The surface covered by the binder was a largely helical stretch of a TetR-family transcription regulator from Lactobacillaceae, where hydrophobic side chains lay among charged residues and loops with exposed backbone. The binder was a 69-residue minibinder with three helices. All complexes were computer models, and the binding outcomes were predicted from them rather than measured.

Target sequence: MRKDAQINQQKILTAARQLFAARSIETVSMKDIATAAGIGPGTLYRHYAHKSTLCLALVTDRVATFIKTNQVYLTTTSVGAAARFDHVIGEYLAIREHNMALLMNVEAGEPGRRQFYQSELYQQLCDLLTQLVRDLKPTLSKPACEFQADMLIAMLKGTSYAFQRQWRGRSQSELLAQLHALMVTE

Starting binder sequence: MSAATQERVDQALFAFLRGDEAETARILQEMREYSAQLPEDDEDALTEEEFEEMYKGYEHAAFLVEVLQ

Folding the sequences together gives this model.
Amino acid sequence: MRKDAQINQQKILTAARQLFAARSIETVSMKDIATAAGIGPGTLYRHYAHKSTLCLALVTDRVATFIKTNQVYLTTTSVGAAARFDHVIGEYLAIREHNMALLMNVEAGEPGRRQFYQSELYQQLCDLLTQLVRDLKPTLSKPACEFQADMLIAMLKGTSYAFQRQWRGRSQSELLAQLHALMVTE
Amino acid sequence: MSAATQERVDQALFAFLRGDEAETARILQEMREYSAQLPEDDEDALTEEEFEEMYKGYEHAAFLVEVLQ
């Protein structure tokens, strides 16, 4: 990506993030975002043809940042494995809550498609969570840690998460406590 | 790239997210053929590396929709 295109992309993402924090997503237009970013609407459409793809970019950036910062956290922190679990999973749940509305209008096909698992972003998340489990359970084999990381992702996926939050009425903090009780065993 | 090319990028992404592999491949192939007709320094002249990065981005989007939607 060219240097000036990267600068404009960052202006767009920053402006959109600020507007969506202040107003519901439905009320923010692409023109509003271009104005807030200090660019022409034509320049905005050279980066994102649709509000939905802009929203996907915001979520991608947030998740990529989450993975990157926590890869560093797990190698530099002095707190115990249980506290590491709570920190990482707590932040993941916060991302889920904050970003759910951004993806509301994105049309999708059948769940569980092979393309989902081929994603480098999925692999990076799985690697992060595998290390988290290895810290918790140092005698467990790496393949067993990978299995448990896969199950954490599955428990936190769309319909599973929505069922706990919406139908069972569990708070985000209760979900973290339950996941802690499940994974952090003595 | 131009706004028109960005619209094609987004159309391929939407087809990808719907699971329409044939439509995804068709759009990307059309973009490759169009790009090949352009001078190398044209804003819409995309390299194979740029097509590969686009496709990786589609895979990221599919993951995010699956996990977070």

In the starting model, the binder's first helix ran from target Y45 past H50 and T53 toward G109 and R113. Its third helix lay against target L56, F116, L121 and their neighbors, and its terminal residue reached the backbone of target L103 and V106. Each design made one mutation in the incumbent, meaning the best binder so far, which at the outset was the starting sequence.

The first design carried V65W, and its predicted binding was much weaker. Binder V65, in the third helix, had only grazed target L56, V106 and A108. Such loose contact can suggest room for a larger side chain, but the tryptophan variant could not be placed on the target with confidence. The indole ring may have needed more space than was available.

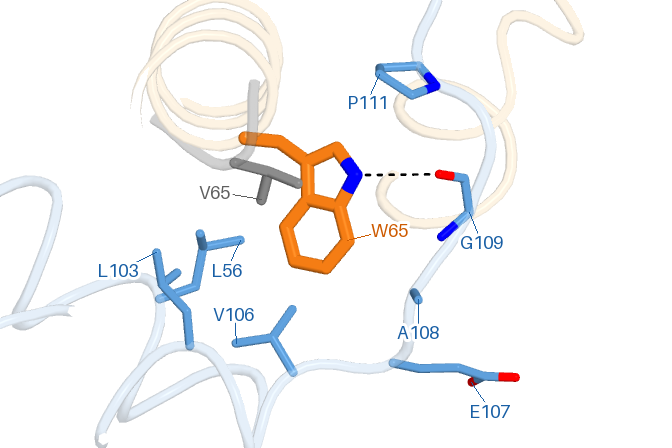
V65W is shown near target L56, V106 and A108, with the old side chain in gray, the new one in orange and target residues in blue. Dashes in these pictures mark polar contacts in a single prediction; the text counts only contacts that most of the models share.

With K56E, predicted binding became far weaker. Binder K56, also in the third helix, had rested against target E120 and formed a salt bridge with it. The variant gave no reliable complex, though replacing an attractive charge pair with two negative charges was a plausible cost.

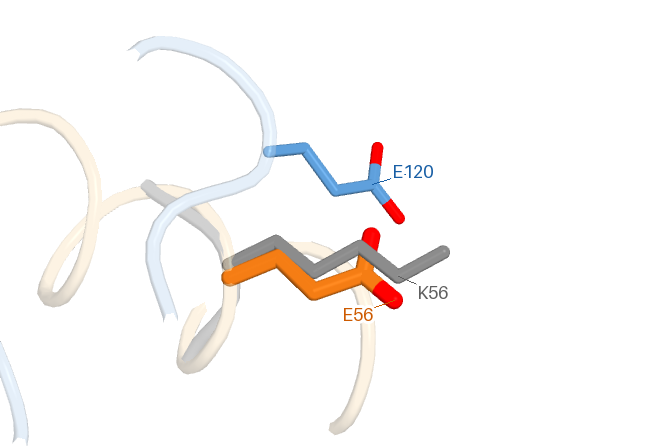
K56E is overlaid on the earlier design's pose beside target E120.

L17D, in the first helix, greatly weakened predicted binding. Binder L17 had used its backbone to form hydrogen bonds with target R113 and the backbone of target G109. Aspartate has the same backbone groups, yet the binder's position became uncertain. A charged side chain may have been costly to shield from water here, or less able than leucine to hold the helix in shape.

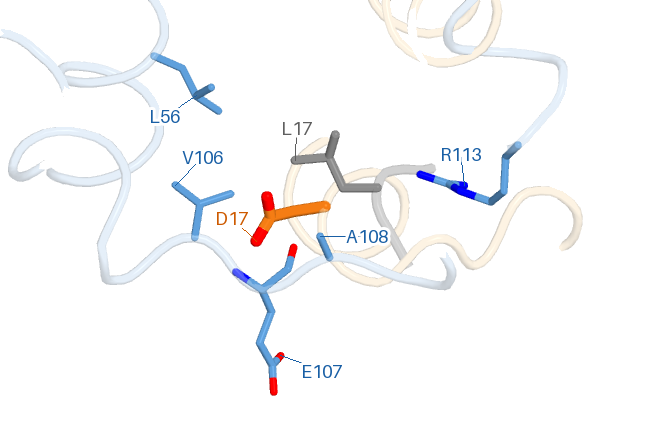
L17D is superimposed on the earlier pose near target V106, E107, A108 and R113.

Q69W left predicted binding about the same. Binder Q69, the terminal residue, had hydrogen-bonded to the backbone of target L103 and V106, whereas tryptophan lay against target L103 and M104. Elsewhere, contacts with target R114 and Q118 appeared, while some with H50, T53 and Q115 disappeared. The gains and losses seemed to balance, and the starting design remained the incumbent.

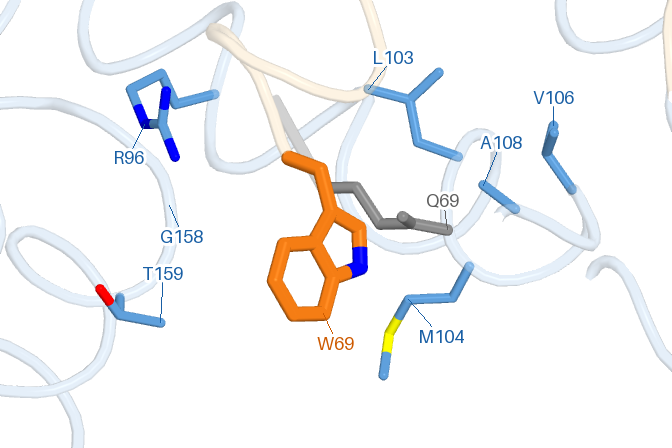
Q69W is shown with target L103, M104 and V106.

The K56R design was predicted to bind much more weakly. Arginine preserved the positive charge that had paired binder K56 with target E120, but no dependable arrangement emerged. Charge alone therefore could not account for both mutations at this position. The reach and compact tip of lysine may also have mattered.

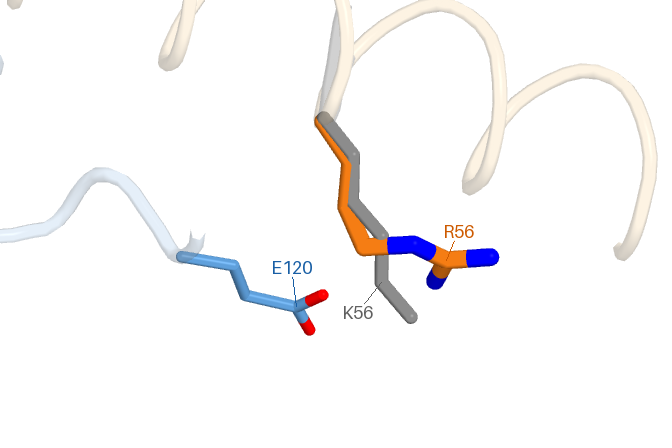
K56R is laid onto the earlier pose next to target E120.

E21L, in the second helix, made predicted binding stronger. Binder E21 had formed a hydrogen bond with target Q115, and leucine instead packed against that residue. Glutamine has methylene groups as well as a polar amide, so it can accommodate a nonpolar neighbor, which is also easier to remove from water than a carboxylate.

The effects extended to the third helix, where binder E59 met target Q118, and binder H60 gained a hydrogen bond to target S119 and contact with E120. The first helix lost some contacts with target H50, T53 and R113. The benefit may thus have come partly from a shift in how the binder sat. The E21L design became the incumbent.

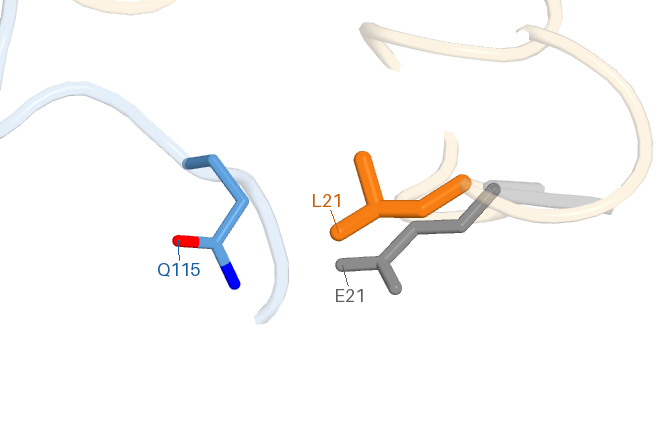
E21L is shown beside target Q115.

Adding V67Y to this incumbent gave far weaker predicted binding. Binder V67, late in the third helix, had touched target F116 and K157. Tyrosine retained both, reached target I153 and hydrogen-bonded to its backbone, while its own backbone bonded to target R96 and G158. These contacts did not explain the loss, and they showed that a richer set of interactions need not mean a better prediction.

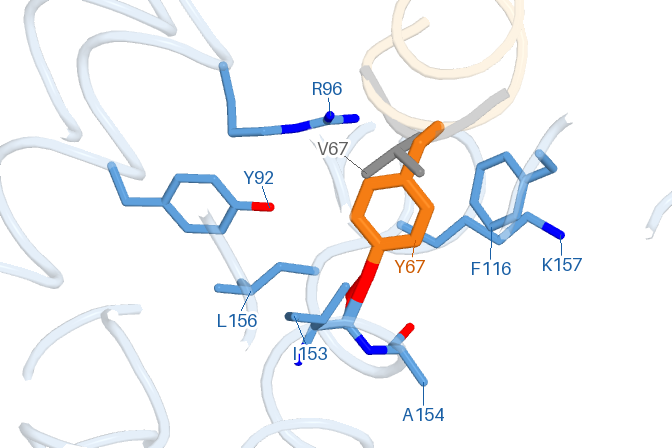
V67Y is shown among target R96, F116, I153 and K157.

Predicted binding was much weaker with A62Y. The methyl group of binder A62, in the third helix, had sat against target R114 and F116. The tyrosine variant had no well-defined placement, which suggested that the helix approached the target too closely here to admit a ring.

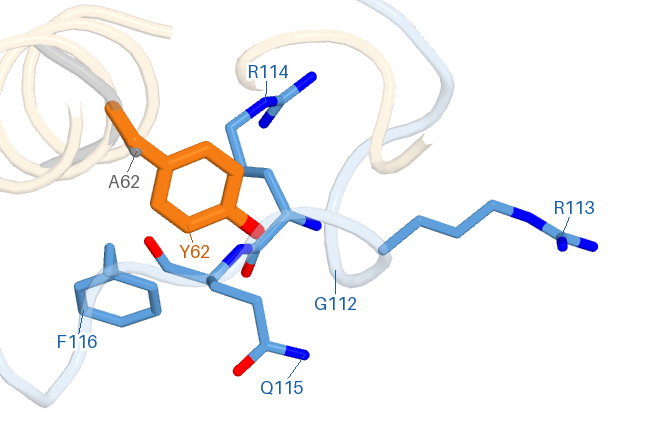
A62Y is overlaid on the earlier pose near target R114, Q115 and F116.

One position earlier, A61L weakened predicted binding sharply. Binder A61 had been in contact with target L56. Two leucines are chemically compatible, but the model could not settle on a bound arrangement. Size was the likelier problem, since extra bulk between closely packed helices can push them apart.

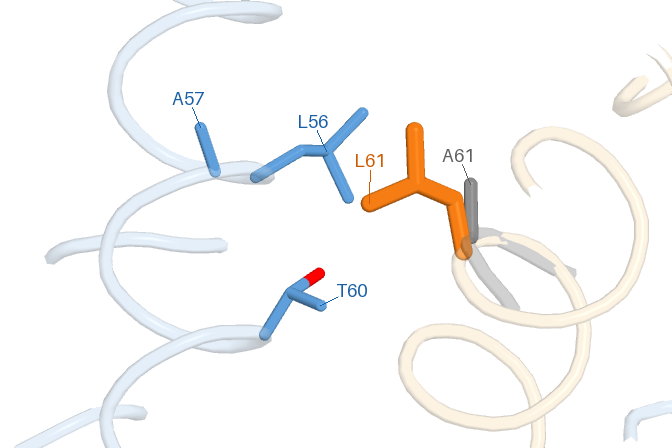
A61L is superimposed on the earlier pose beside target L56, A57 and T60.

The Q69M design had far weaker predicted binding. In the incumbent, binder Q69 lay against target L103 and bonded to the backbone of L103 and V106. The methionine side chain lacks the amide for those bonds, and the resulting complex was uncertain. Tryptophan had given up the same bonds without penalty, however, so their loss was at most a partial explanation.

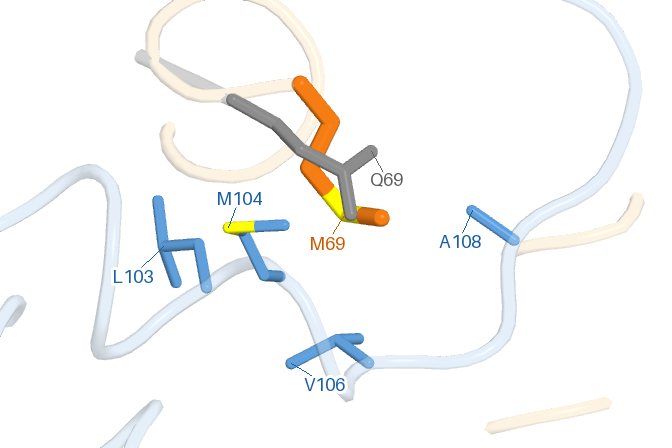
Q69M is laid onto the earlier pose near target L103, M104 and V106.

A62W made predicted binding much weaker. Where binder A62 had fitted against target R114 and F116, tryptophan yielded no trustworthy model of the contact. Together with the tyrosine result, this pointed to a site with too little room for an aromatic side chain.

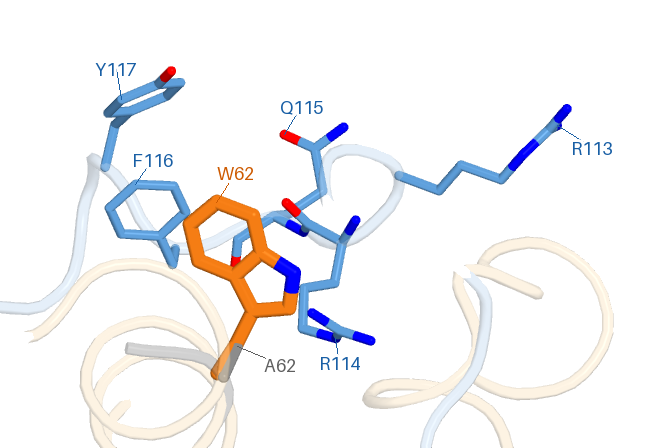
A62W is overlaid on the earlier pose with target R113 through Y117.

For Q69L, predicted binding was far weaker than for the incumbent. Leucine could not reproduce the side-chain hydrogen bonds from binder Q69 to the backbone of target L103 and V106, and its variant was not reliably positioned. One reading was that leucine and methionine both surrendered those bonds without supplying the broad packing surface that tryptophan offered in exchange.

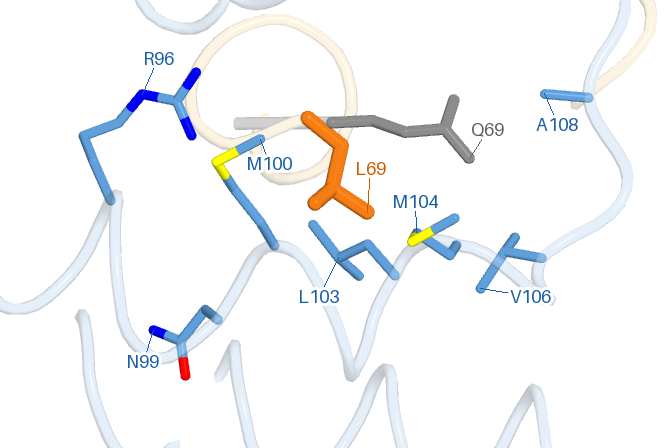
Q69L is superimposed on the earlier pose near target M100, L103, M104 and V106.

E59G led to much weaker predicted binding. Binder E59, within the third helix, had leaned on target Q118 and S119, and with glycine the binding mode was left unresolved. Glycine removes side-chain contacts and also tends to destabilize helices, so either effect could have contributed.

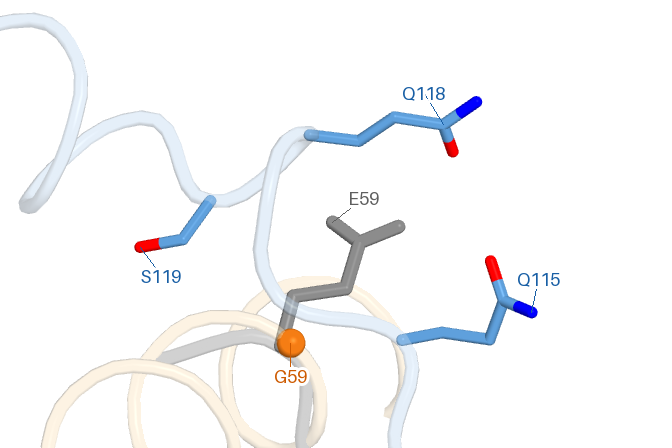
E59G is laid onto the earlier pose beside target Q115, Q118 and S119.

Predicted binding was essentially unchanged by G19D. Binder G19, in the loop between the first two helices, had only brushed target R113 and R114. Aspartate made fuller contact with R113, but no salt bridge appeared despite the complementary charges. The extra contact apparently added little, and the incumbent still carried E21L alone.

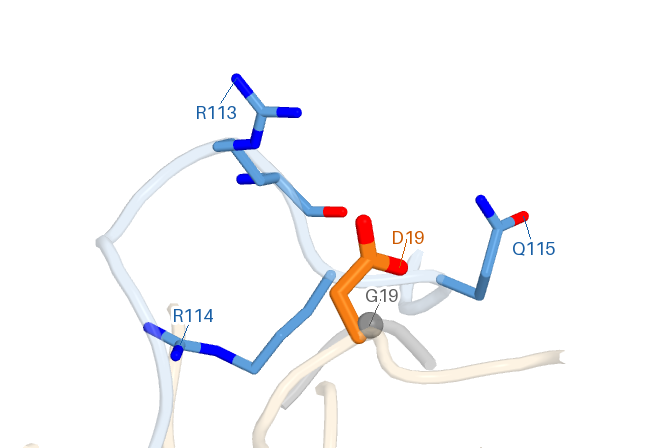
G19D is shown with target R113, R114 and Q115.

With H60N, in the third helix, predicted binding grew stronger. Binder H60 had hydrogen-bonded to target S119 and rested against E120 and L121. Asparagine kept the S119 bond and the L121 packing, and it added hydrogen bonds to the backbone of target E120 and L121. Its short amide, which can both donate and accept hydrogen bonds, probably matched this stretch of backbone better than the histidine ring. Nearby, binder F63 and L64 also rearranged their hydrophobic contacts. H60N joined E21L in the incumbent.

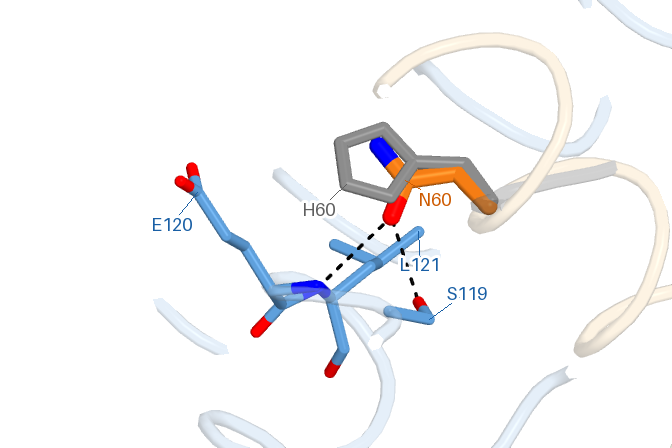
H60N is shown beside target S119, E120 and L121.

Q69K made no appreciable difference to predicted binding. Lysine at the binder's terminus kept a hydrogen bond to the backbone of target V106, lost the one to L103, and packed against both L103 and M104. Like tryptophan, it may have offset lost bonding by reaching target M104, although the mutations at this position were not all made in the same incumbent. Glutamine was retained.

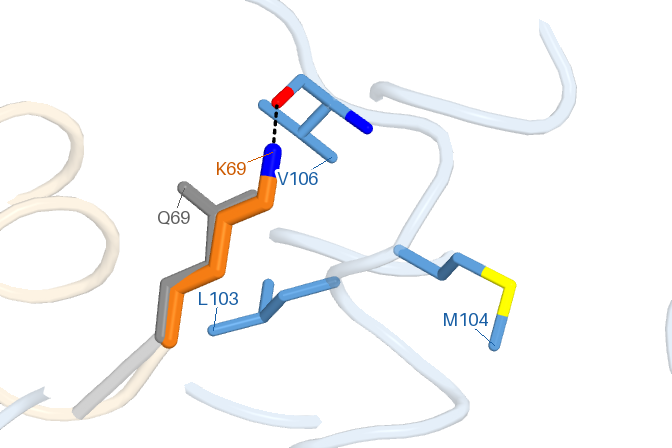
Q69K is shown near target L103, M104 and V106.

D10S, in the first helix, strengthened predicted binding. Binder D10 had pressed against target A49, H50 and T53, with hydrogen bonds to T53 and the A49 backbone. Serine scarcely reached these residues. One turn away, however, binder Q6 gained hydrogen bonds to the backbone of target R46 and H47. Farther off, binder A62 exchanged target R114 for Q115, binder L17 lost a backbone bond to target R114, and binder N60 lost its bond to the backbone of target E120. The smaller, neutral side chain may have avoided the cost of burying a charge and let the helix settle more favorably. D10S was kept.

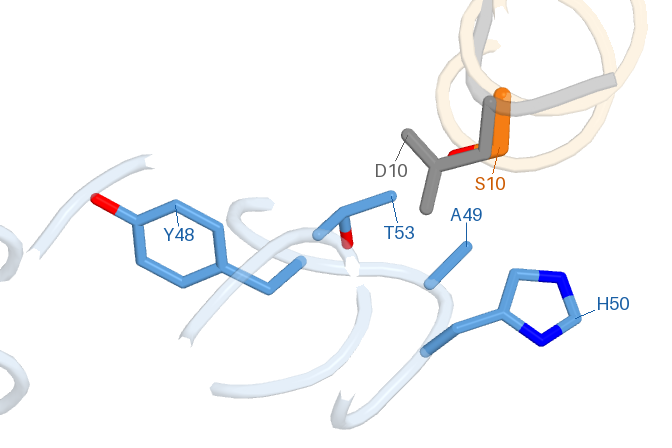
D10S is shown with target Y48, A49, H50 and T53.

The best design overall was D10S/E21L/H60N. Its predicted binding was much stronger than that of the starting design, and its interface was modeled with confidence.

Final binder sequence: MSAATQERVSQALFAFLRGDLAETARILQEMREYSAQLPEDDEDALTEEEFEEMYKGYENAAFLVEVLQ

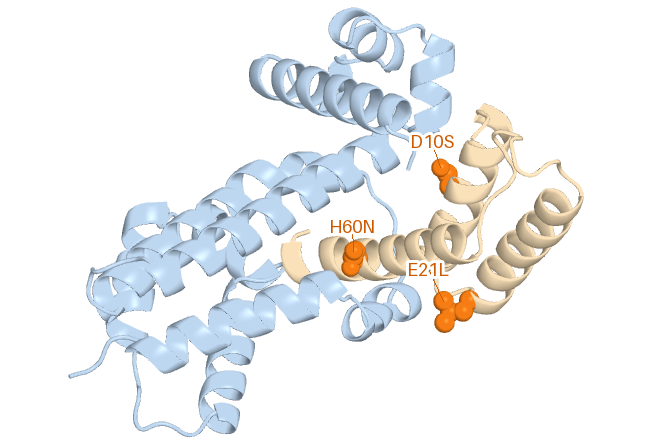
The whole final complex is shown with the target in pale blue, the binder in pale orange and the side chains of D10S/E21L/H60N as orange spheres.

The predictions favored a binder whose third helix presented a closely fitted hydrophobic face. In the final model, binder F63 and V67 met target F116 and Y122, binder L64 covered target L56, V59 and T60, and binder L68 lay against target Y92. Polar contacts surrounded this face, with binder Q6 and E7 bonding to the target segment from R46 to H50, and binder E43, K56 and E66 forming salt bridges with target R46, E120 and K157, respectively. Most of these positions were never mutated, so their importance was inferred from contacts alone.

Among the binder positions that were varied, the predictions favored a small neutral side chain at 10, a hydrophobic one at 21 against target Q115, and a short amide at 60 beside target S119 and L121. They supported keeping leucine at 17, lysine at 56, glutamate at 59, alanine at 61 and 62, and valine at 65 and 67. Binder position 19 tolerated aspartate, and position 69 accepted glutamine, lysine or tryptophan. The changes to avoid were methionine or leucine at 69, aspartate at 17, glutamate or even arginine at 56, glycine at 59, and added bulk at 61, 62, 65 or 67, where the third helix lay close to the target.